# A nanobody against bacterial acylphosphatase

The target was a bacterial acylphosphatase, a small enzyme that hydrolyses acyl phosphates. Every structure and binding outcome described here was predicted by computation, and none came from an assay.

Target sequence: MKGTRWLFSGRVQGVGFRWTCAERARLLGLDGWVRNLPDGRVEVLAQGPAGLVRQLLDHMKSNPGSIHVDTVTESPEPAEPAEPGFRVRR

Starting nanobody (VHH, 116 residues): EVQLVESGGGLVQAGGSLRLSCAASGSISSIIRMGWYRQAPGKQRVVVASIYSLGATEYSNSVKGRFTISRDNAKNTVYLQMNSLKPEDTAVYYCWLLYSGVNHYWGQGTQVTVSS

Predicted structure:
């Protein structure tokens, strides 16, 4: 089972992005994680049905709260053992 | 507290079928996601199949087309129909349920052994 990896650029750190992302992903039942990168971007891995993964992406791109997404880079993630749940990582 | 009891495991010849059941101690109608994981000897526990509250299903590539996950909310039970079984499917199979995004529960596991 493979996942989807995103790199979000914009006003995405220090604005509640990780908590907002994790909350929505958990409501959708997706596996994965979100973390801040040292370069100011936020990295997300999401695993689940394509429609639910798209719903997570659409939610974050809608700029909830103080979040403002400028760009998103999407790539496939290599297969790895799935750990259940969605986590905020360092 | 939710308890999960798996059943339906056993010894089966390659090419055969088994149906695993997972009975939950509470209603499964409000569960966000439920699924089956398996752990072969000396290996990591990995996902086999999931069913989501909206009905979407997902399968690992190794079982797609052979296994089917389903649920019966009236019986608070989730099922895994396993067809065309292979020796590589030998593992302990665990039922897993996810409530409210962070509350999840594991069953005790049921052994499936597929002989060549």
């Amino acid at each position: 089972m493979k996942g989807t990896r995103w790199l979000f650029s914009g006003r995405v750190q220090g604005v509640g992005f990780r908590w907002t992302c994790a909350e929505r992903a958990r409501l959708l039942g997706l596996d994965g994680w979100v973390r801040n990168l040292p370069d100011g971007r936020v990295e997300v891995l999401a695993q689940g049905p394509a429609g639910l993964v798209r719903q997570l992406l659409d939610h974050m791109k809608s700029n909830p709260g103080s979040i403002h997404v400028d760009t998103v880079t999407e790539s496939p993630e290599p297969a790895e053992p799935a750990e259940p749940g969605f986590r905020v990582r360092r | 507290e939710v308890q999960l009891v798996e059943s339906g495991g056993g010894l089966v010849q390659a090419g055969g079928s088994l149906r695993l059941s997972c009975a939950a101690s509470g209603s499964i109608s409000s569960i966000i996601r439920m699924g089956w994981y398996r752990q072969a000897p000396g290996k990591q526990r990995v996902v086999v199949a999931s069913i989501y509250s909206l009905g979407a299903t997902e399968y690992s590539n190794s079982v797609k087309g052979r296994f089917t996950i389903s649920r019966d909310n009236a019986k608070n039970t989730v099922y895994l129909q396993m067809n065309s079984l292979k020796p590589e499917d030998t593992a302990v199979y665990y039922c897993w349920l996810l409530y409210s995004g962070v509350n999840h529960y594991w069953g005790q596991g049921t052994q499936v052994t597929v002989s060549s």

Numbering runs sequentially along each chain, without an antibody scheme. The site on the target comprised the helical residues Arg26, Leu27, Leu28 and Leu52, the strand residue Asp31, and loop residues Met1, Gly29, Gly48, Pro49 and Glu80 to Gly85.

Each mutant was compared with the reference, meaning the best design so far. Initially that was the starting nanobody, which had no reliable pose on the target and so no assignable contacts.

## The CDR1, CDR2 and CDR3 surface

The first mutant combined Ser29Gly in the binder's CDR1 with Ser50Arg in CDR2. The prediction was that binding would weaken if these changes were introduced. The mutant found no settled pose either, so the cost could not be traced to the more flexible glycine or to the larger, charged arginine.

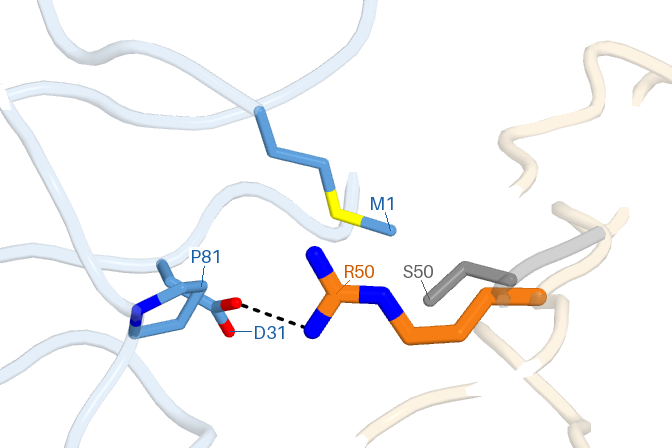
Ser50Arg is shown with the old side chain in gray, the new one in orange, and target Met1, Asp31 and Pro81 in blue. The close-ups each come from a single predicted structure, whose polar contacts are dashed; the text counts only contacts that most of the models share.

Tyr52Lys and Leu54Ile in CDR2 came with Gly101Leu in CDR3. The computed expectation was weaker binding. A ring had become a flexible cation, a leucine had shifted its branch point, and a glycine had gained bulk, but without a dependable pose the contacts offered no explanation.

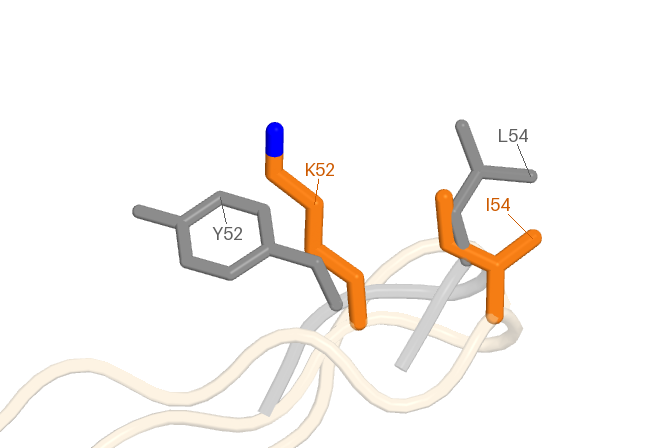
Tyr52Lys and Leu54Ile are shown with the old binder laid onto the new pose, with no target residue close enough to draw.

Arg33Lys, Glu58Ala and Val102Met altered one residue in each CDR. After these changes, the binder was predicted to hold the target about as tightly as the reference did. Swapping one cation for another, removing an acid and lengthening a hydrophobic side chain left its placement uncertain, and the changes were not kept.

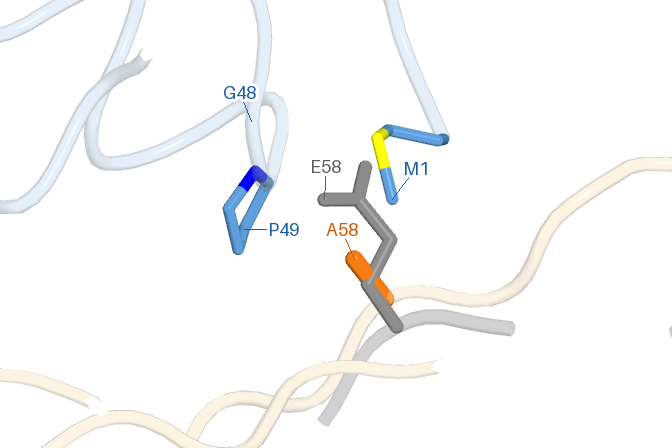
Glu58Ala is shown with target Met1, Gly48 and Pro49.

Glu58Ala appeared again, now with Ile32Asn in CDR1 and Gly101Arg in CDR3. The direction of predicted binding was downward. The binder had become more positive and lost a hydrophobic side chain, though no trustworthy pose showed whether either mattered.

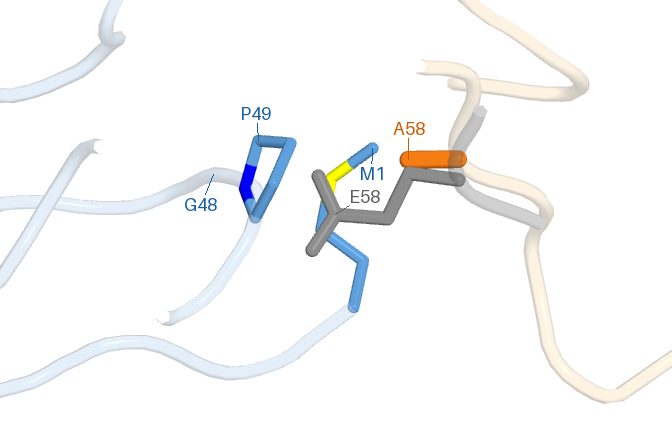
Target Met1, Gly48 and Pro49 are drawn around Glu58Ala in this mutant.

Ile32Asn was then paired with Tyr52Ile, making CDR1 more polar and taking a ring and hydroxyl from CDR2. With both introduced, binding was expected to weaken. The binder's position remained unresolved, and neither change could be singled out.

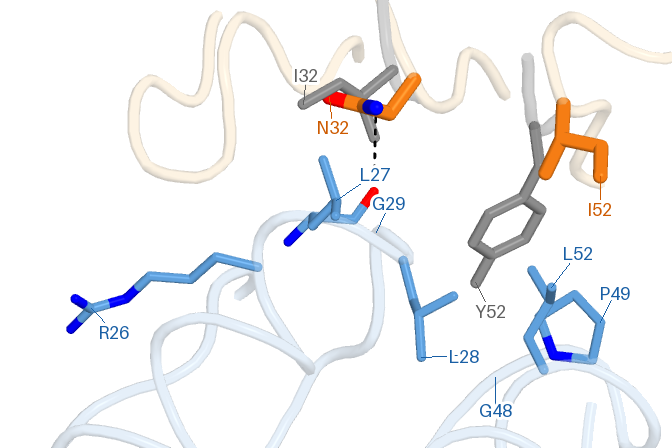
Tyr52Ile and Ile32Asn are shown with target Arg26 to Gly29, Gly48, Pro49 and Leu52.

Ile32Val and Tyr52Ser shrank the same two side chains. The computational guess was that this weakened binding. Less surface available for burial was a possible reason, but there was no firm pose to check it against.

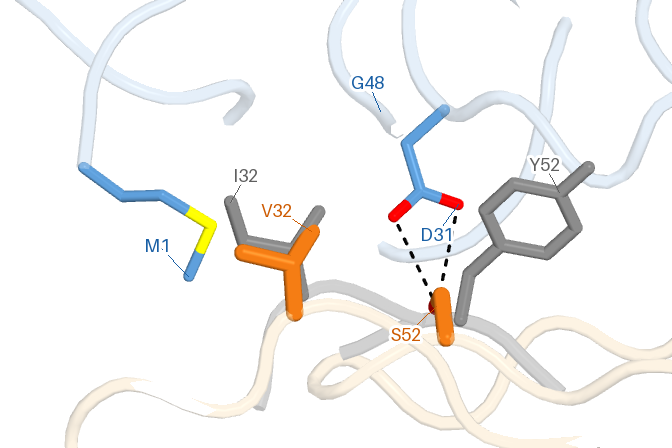
Tyr52Ser and Ile32Val are shown with target Met1, Asp31 and Gly48, the old binder laid onto the new pose.

Ile32Leu and Leu54Val exchanged aliphatic residues in CDR1 and CDR2. Afterwards, the modelled grip was about as tight as that of the reference. Leu32 grazed target Arg26, Leu27 and Gly29, while Val54 made no lasting contact. Such light touches presumably added little, and the reference stayed.

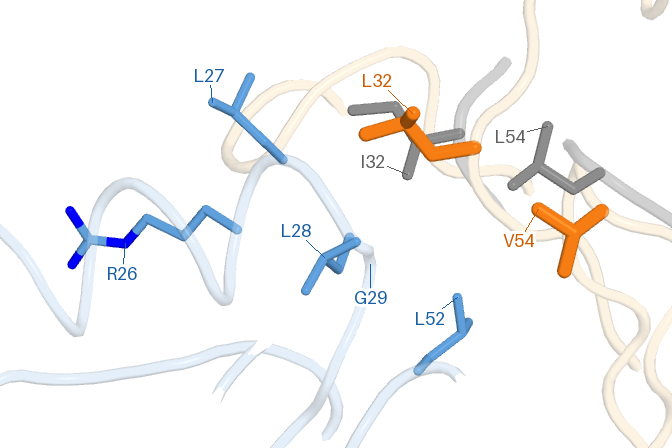
Ile32Leu and Leu54Val are shown with target Arg26 to Gly29 and Leu52.

Tyr59Phe removed a single hydroxyl from CDR2. Predicted binding moved neither up nor down to any real extent. The pose was still undefined, so this said little about the hydroxyl's role, and the tyrosine was retained.

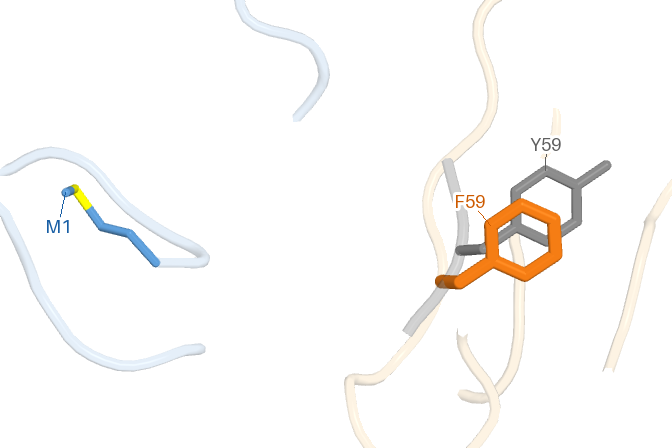
Tyr59Phe is shown with target Met1.

Tyr52Asp in CDR2 and Trp96Asp in CDR3 replaced two aromatic residues with small acids. If both were made, the calculation indicated, binding would weaken. Carboxylates are costly to bury and offer little packing surface, which may have contributed, although no credible pose emerged.

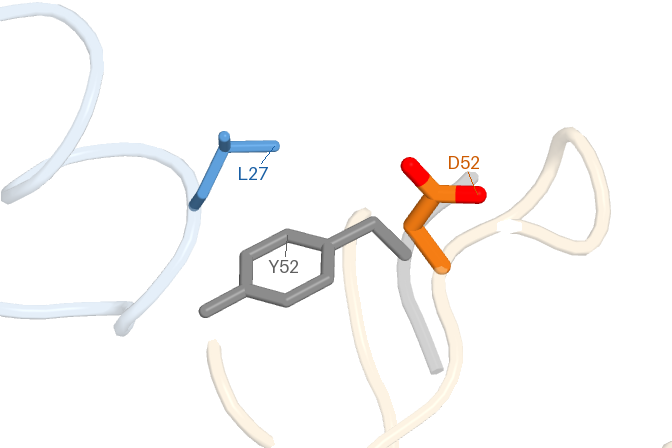
Tyr52Asp is shown with target Leu27, the old binder laid onto the new pose.

Tyr52Thr was tried alone, keeping a hydroxyl but removing the ring. The forecast was weaker binding. Contacts again could not be assigned, but this isolated change suggested that a hydroxyl on a short side chain could not stand in for tyrosine.

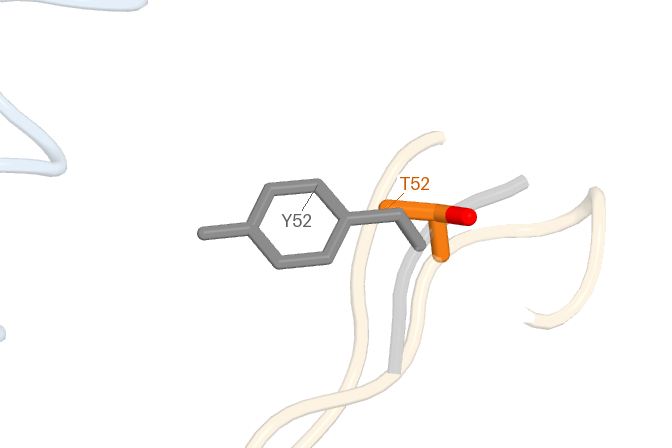
Tyr52Thr is shown with the old binder laid onto the new pose, with no target residue near enough to draw.

Ile32Tyr and Arg33Leu added a ring to CDR1 and removed its positive charge. After these changes, the binder was predicted to hold on more loosely than the reference, still the starting design. No reliable interface was available to explain why.

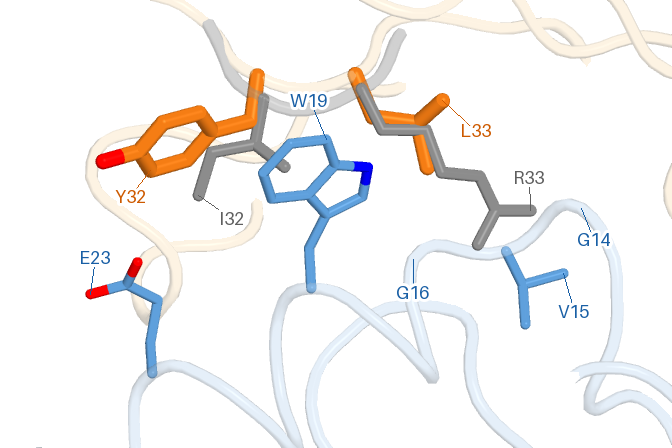
Arg33Leu and Ile32Tyr are shown with target Gly14 to Gly16, Trp19 and Glu23, the old binder laid onto the new pose.

Tyr99Asp and Val102Leu both lay in CDR3, where the old residues had no assignable partners. Predicted binding went sharply upward, and this mutant became the reference. Leu102 rested against target Arg26 and Leu27, whereas Asp99 had no persistent contact. Leucine's extra reach may have let it meet the target leucine and the aliphatic stem of the arginine. Replacing Tyr99 could also have altered the loop, however, so the credit belonged to the pair.

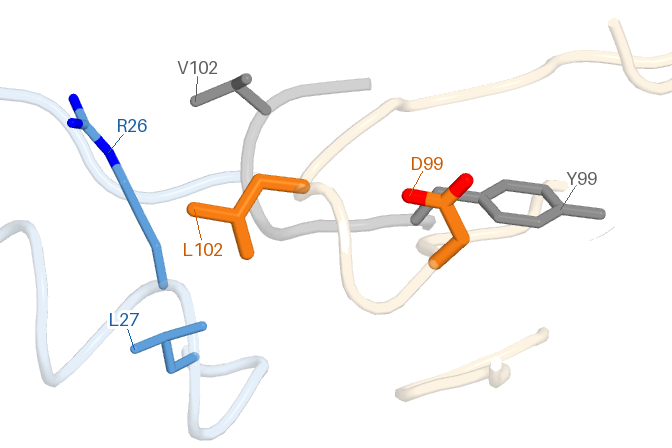
Val102Leu and Tyr99Asp are shown with target Arg26 and Leu27.

## CDR2 and the target surface around Met1 and Pro49

Tyr52Leu and Glu58Tyr changed two CDR2 residues. In the new reference, Tyr52 lay against target Pro49 and Leu52, and Glu58 against target Met1, Gly48 and Pro49. With these changes introduced, binding was predicted to weaken greatly. The binder no longer had a well-defined pose. Leucine may have fitted less well than the flat ring, or Tyr58 may have crowded its neighbours, but the effects could not be separated.

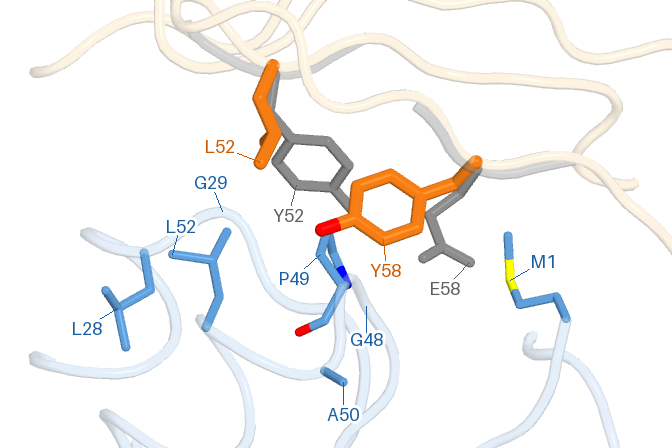
Glu58Tyr and Tyr52Leu are shown on the earlier design's pose, with target residues including Met1, Gly48, Pro49 and Leu52.

Ser50Arg was next made alone, at a CDR2 serine with no sustained target contact. The computed expectation was much weaker binding. The pose again became uncertain, suggesting that this version of the interface could not readily accommodate the long, charged side chain.

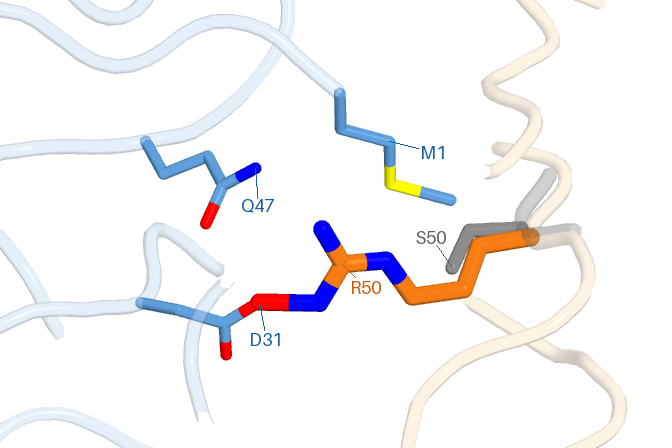
Ser50Arg is shown with target Met1, Asp31 and Gln47.

Tyr59His changed a CDR2 residue whose backbone formed a hydrogen bond with the backbone of target Met1. Afterwards, the binder was modelled as holding on about as tightly as the reference, and the change was not kept. His59 only brushed Met1. Together with the neutral phenylalanine mutant, this suggested that the choice of ring mattered little here.

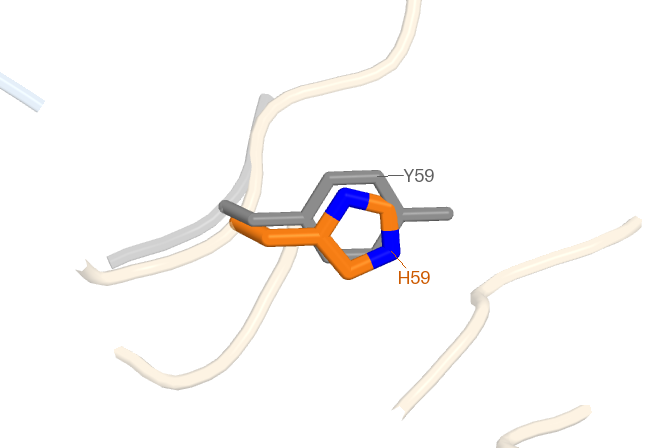
Tyr59His is shown with no target residue close enough to draw.

## CDR3 and CDR2 around target Gly29

Leu98Tyr replaced a CDR3 leucine that only skimmed target Arg26 and Gly29. The direction of predicted binding was upward, and the mutant became the reference. Tyr98 packed against both residues and made a hydrogen bond to the backbone of Arg26. A ring bearing a polar group probably suited this spot because glycine leaves room for close approach and the nearby main chain offers a bonding partner.

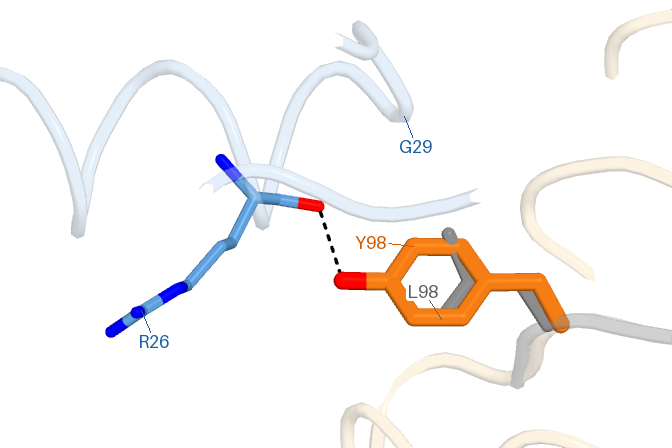
Leu98Tyr is shown with target Arg26 and Gly29.

Ser50Arg was then combined with Trp96Phe and Tyr98His. Ser50 had no stable partner, Trp96 lay against target Pro84, and Tyr98 made the contacts just described. If all three were introduced, binding was predicted to improve, and they were carried forward.

Arg50 formed a salt bridge with target Asp31, and Phe96 kept the contact with Pro84. His98 retained the bond to the Arg26 backbone and the packing against Gly29, though it no longer packed against Arg26. Elsewhere, binder Arg33 settled against target Gly29, and binder Tyr52 gained a hydrogen bond to that glycine's backbone. Since both earlier mutants containing Ser50Arg had fared worse, its value apparently depended on its surroundings. The new residues at 96 and 98 may have seated the binder so that the arginine could reach Asp31, but no mutant isolated that effect.

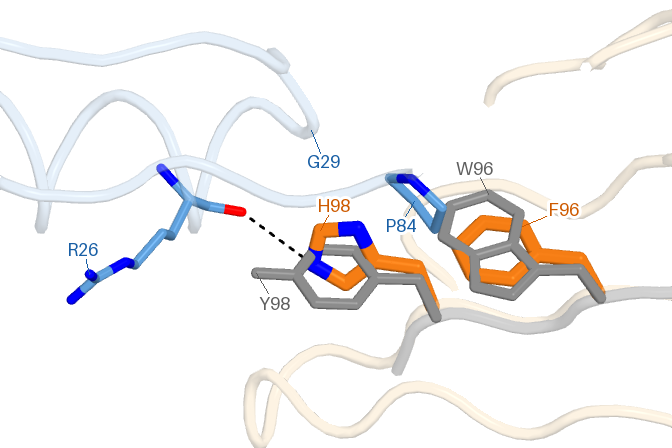
Tyr98His and Trp96Phe are shown with target Arg26, Gly29 and Pro84.

Tyr52Arg replaced the CDR2 tyrosine that bonded to the backbone of target Gly29 and packed against Gly29, Pro49 and Leu52. The forecast was much weaker binding. Arg52 made hydrogen bonds to the backbones of target Leu28 and Gly29 and still touched Pro49 and Leu52. However, binder Ala56 lost its contact with target Pro49, Glu58 its contact with Gly48, and Tyr59 its backbone bond with Met1. Accommodating the arginine probably displaced the rest of CDR2, outweighing the extra local bonding.

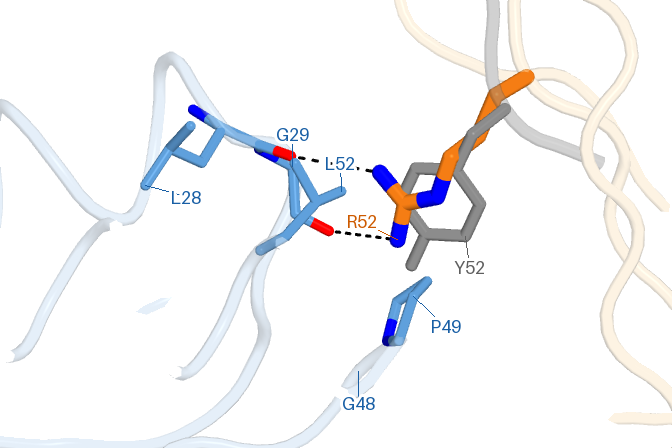
Tyr52Arg is shown with target Leu28, Gly29, Gly48, Pro49 and Leu52.

## The whole interface

The best design carried Ser50Arg, Trp96Phe, Leu98His, Tyr99Asp and Val102Leu relative to the start. It had a confidently modelled interface and was predicted to bind far better than the starting nanobody.

Final sequence: EVQLVESGGGLVQAGGSLRLSCAASGSISSIIRMGWYRQAPGKQRVVVARIYSLGATEYSNSVKGRFTISRDNAKNTVYLQMNSLKPEDTAVYYCFLHDSGLNHYWGQGTQVTVSS

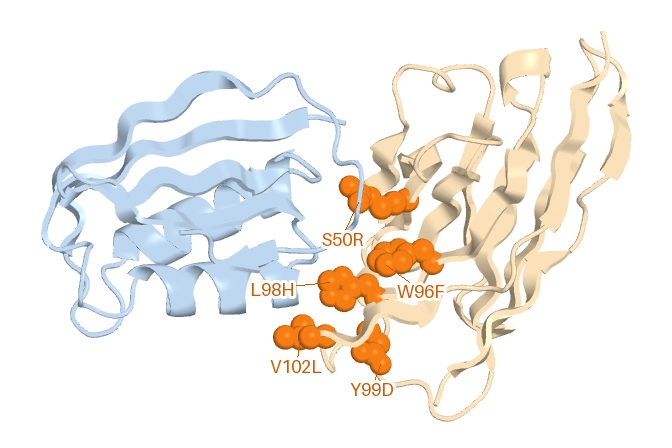
The final complex is shown with the target in pale blue, the binder in pale orange, and side chains that differ from the start as orange spheres.

The predictions favored a binder that covered the target's nonpolar patches and bonded to its exposed backbone. In CDR3, that meant a ring capable of hydrogen bonding at position 98, tyrosine or histidine, facing target Arg26 and Gly29. Leucine at 102, introduced together with Asp99, covered target Arg26 and Leu27, with binder Ile32 also on Leu27. Phe96 joined binder Tyr37, His104 and Trp106 in an aromatic cluster around target Pro84.

In CDR2, the predictions favored tyrosine at 52, with Ala56 and Glu58 against target Pro49 and the Tyr59 backbone paired with Met1. Binder Arg33 and Arg50 supplied positive charge opposite target Asp31. In the framework, Val47 met target Met1 and Pro81, and Asn61 bonded to target Glu80, though neither was varied.

The clearest thing to avoid was replacing Tyr52, since every mutant that did so, alone or in combination, had weaker predicted binding. The predictions also argued against adding Arg50 by itself, favoring it only alongside Phe96 and His98, and against gaining a local hydrogen bond at the expense of neighbouring contacts.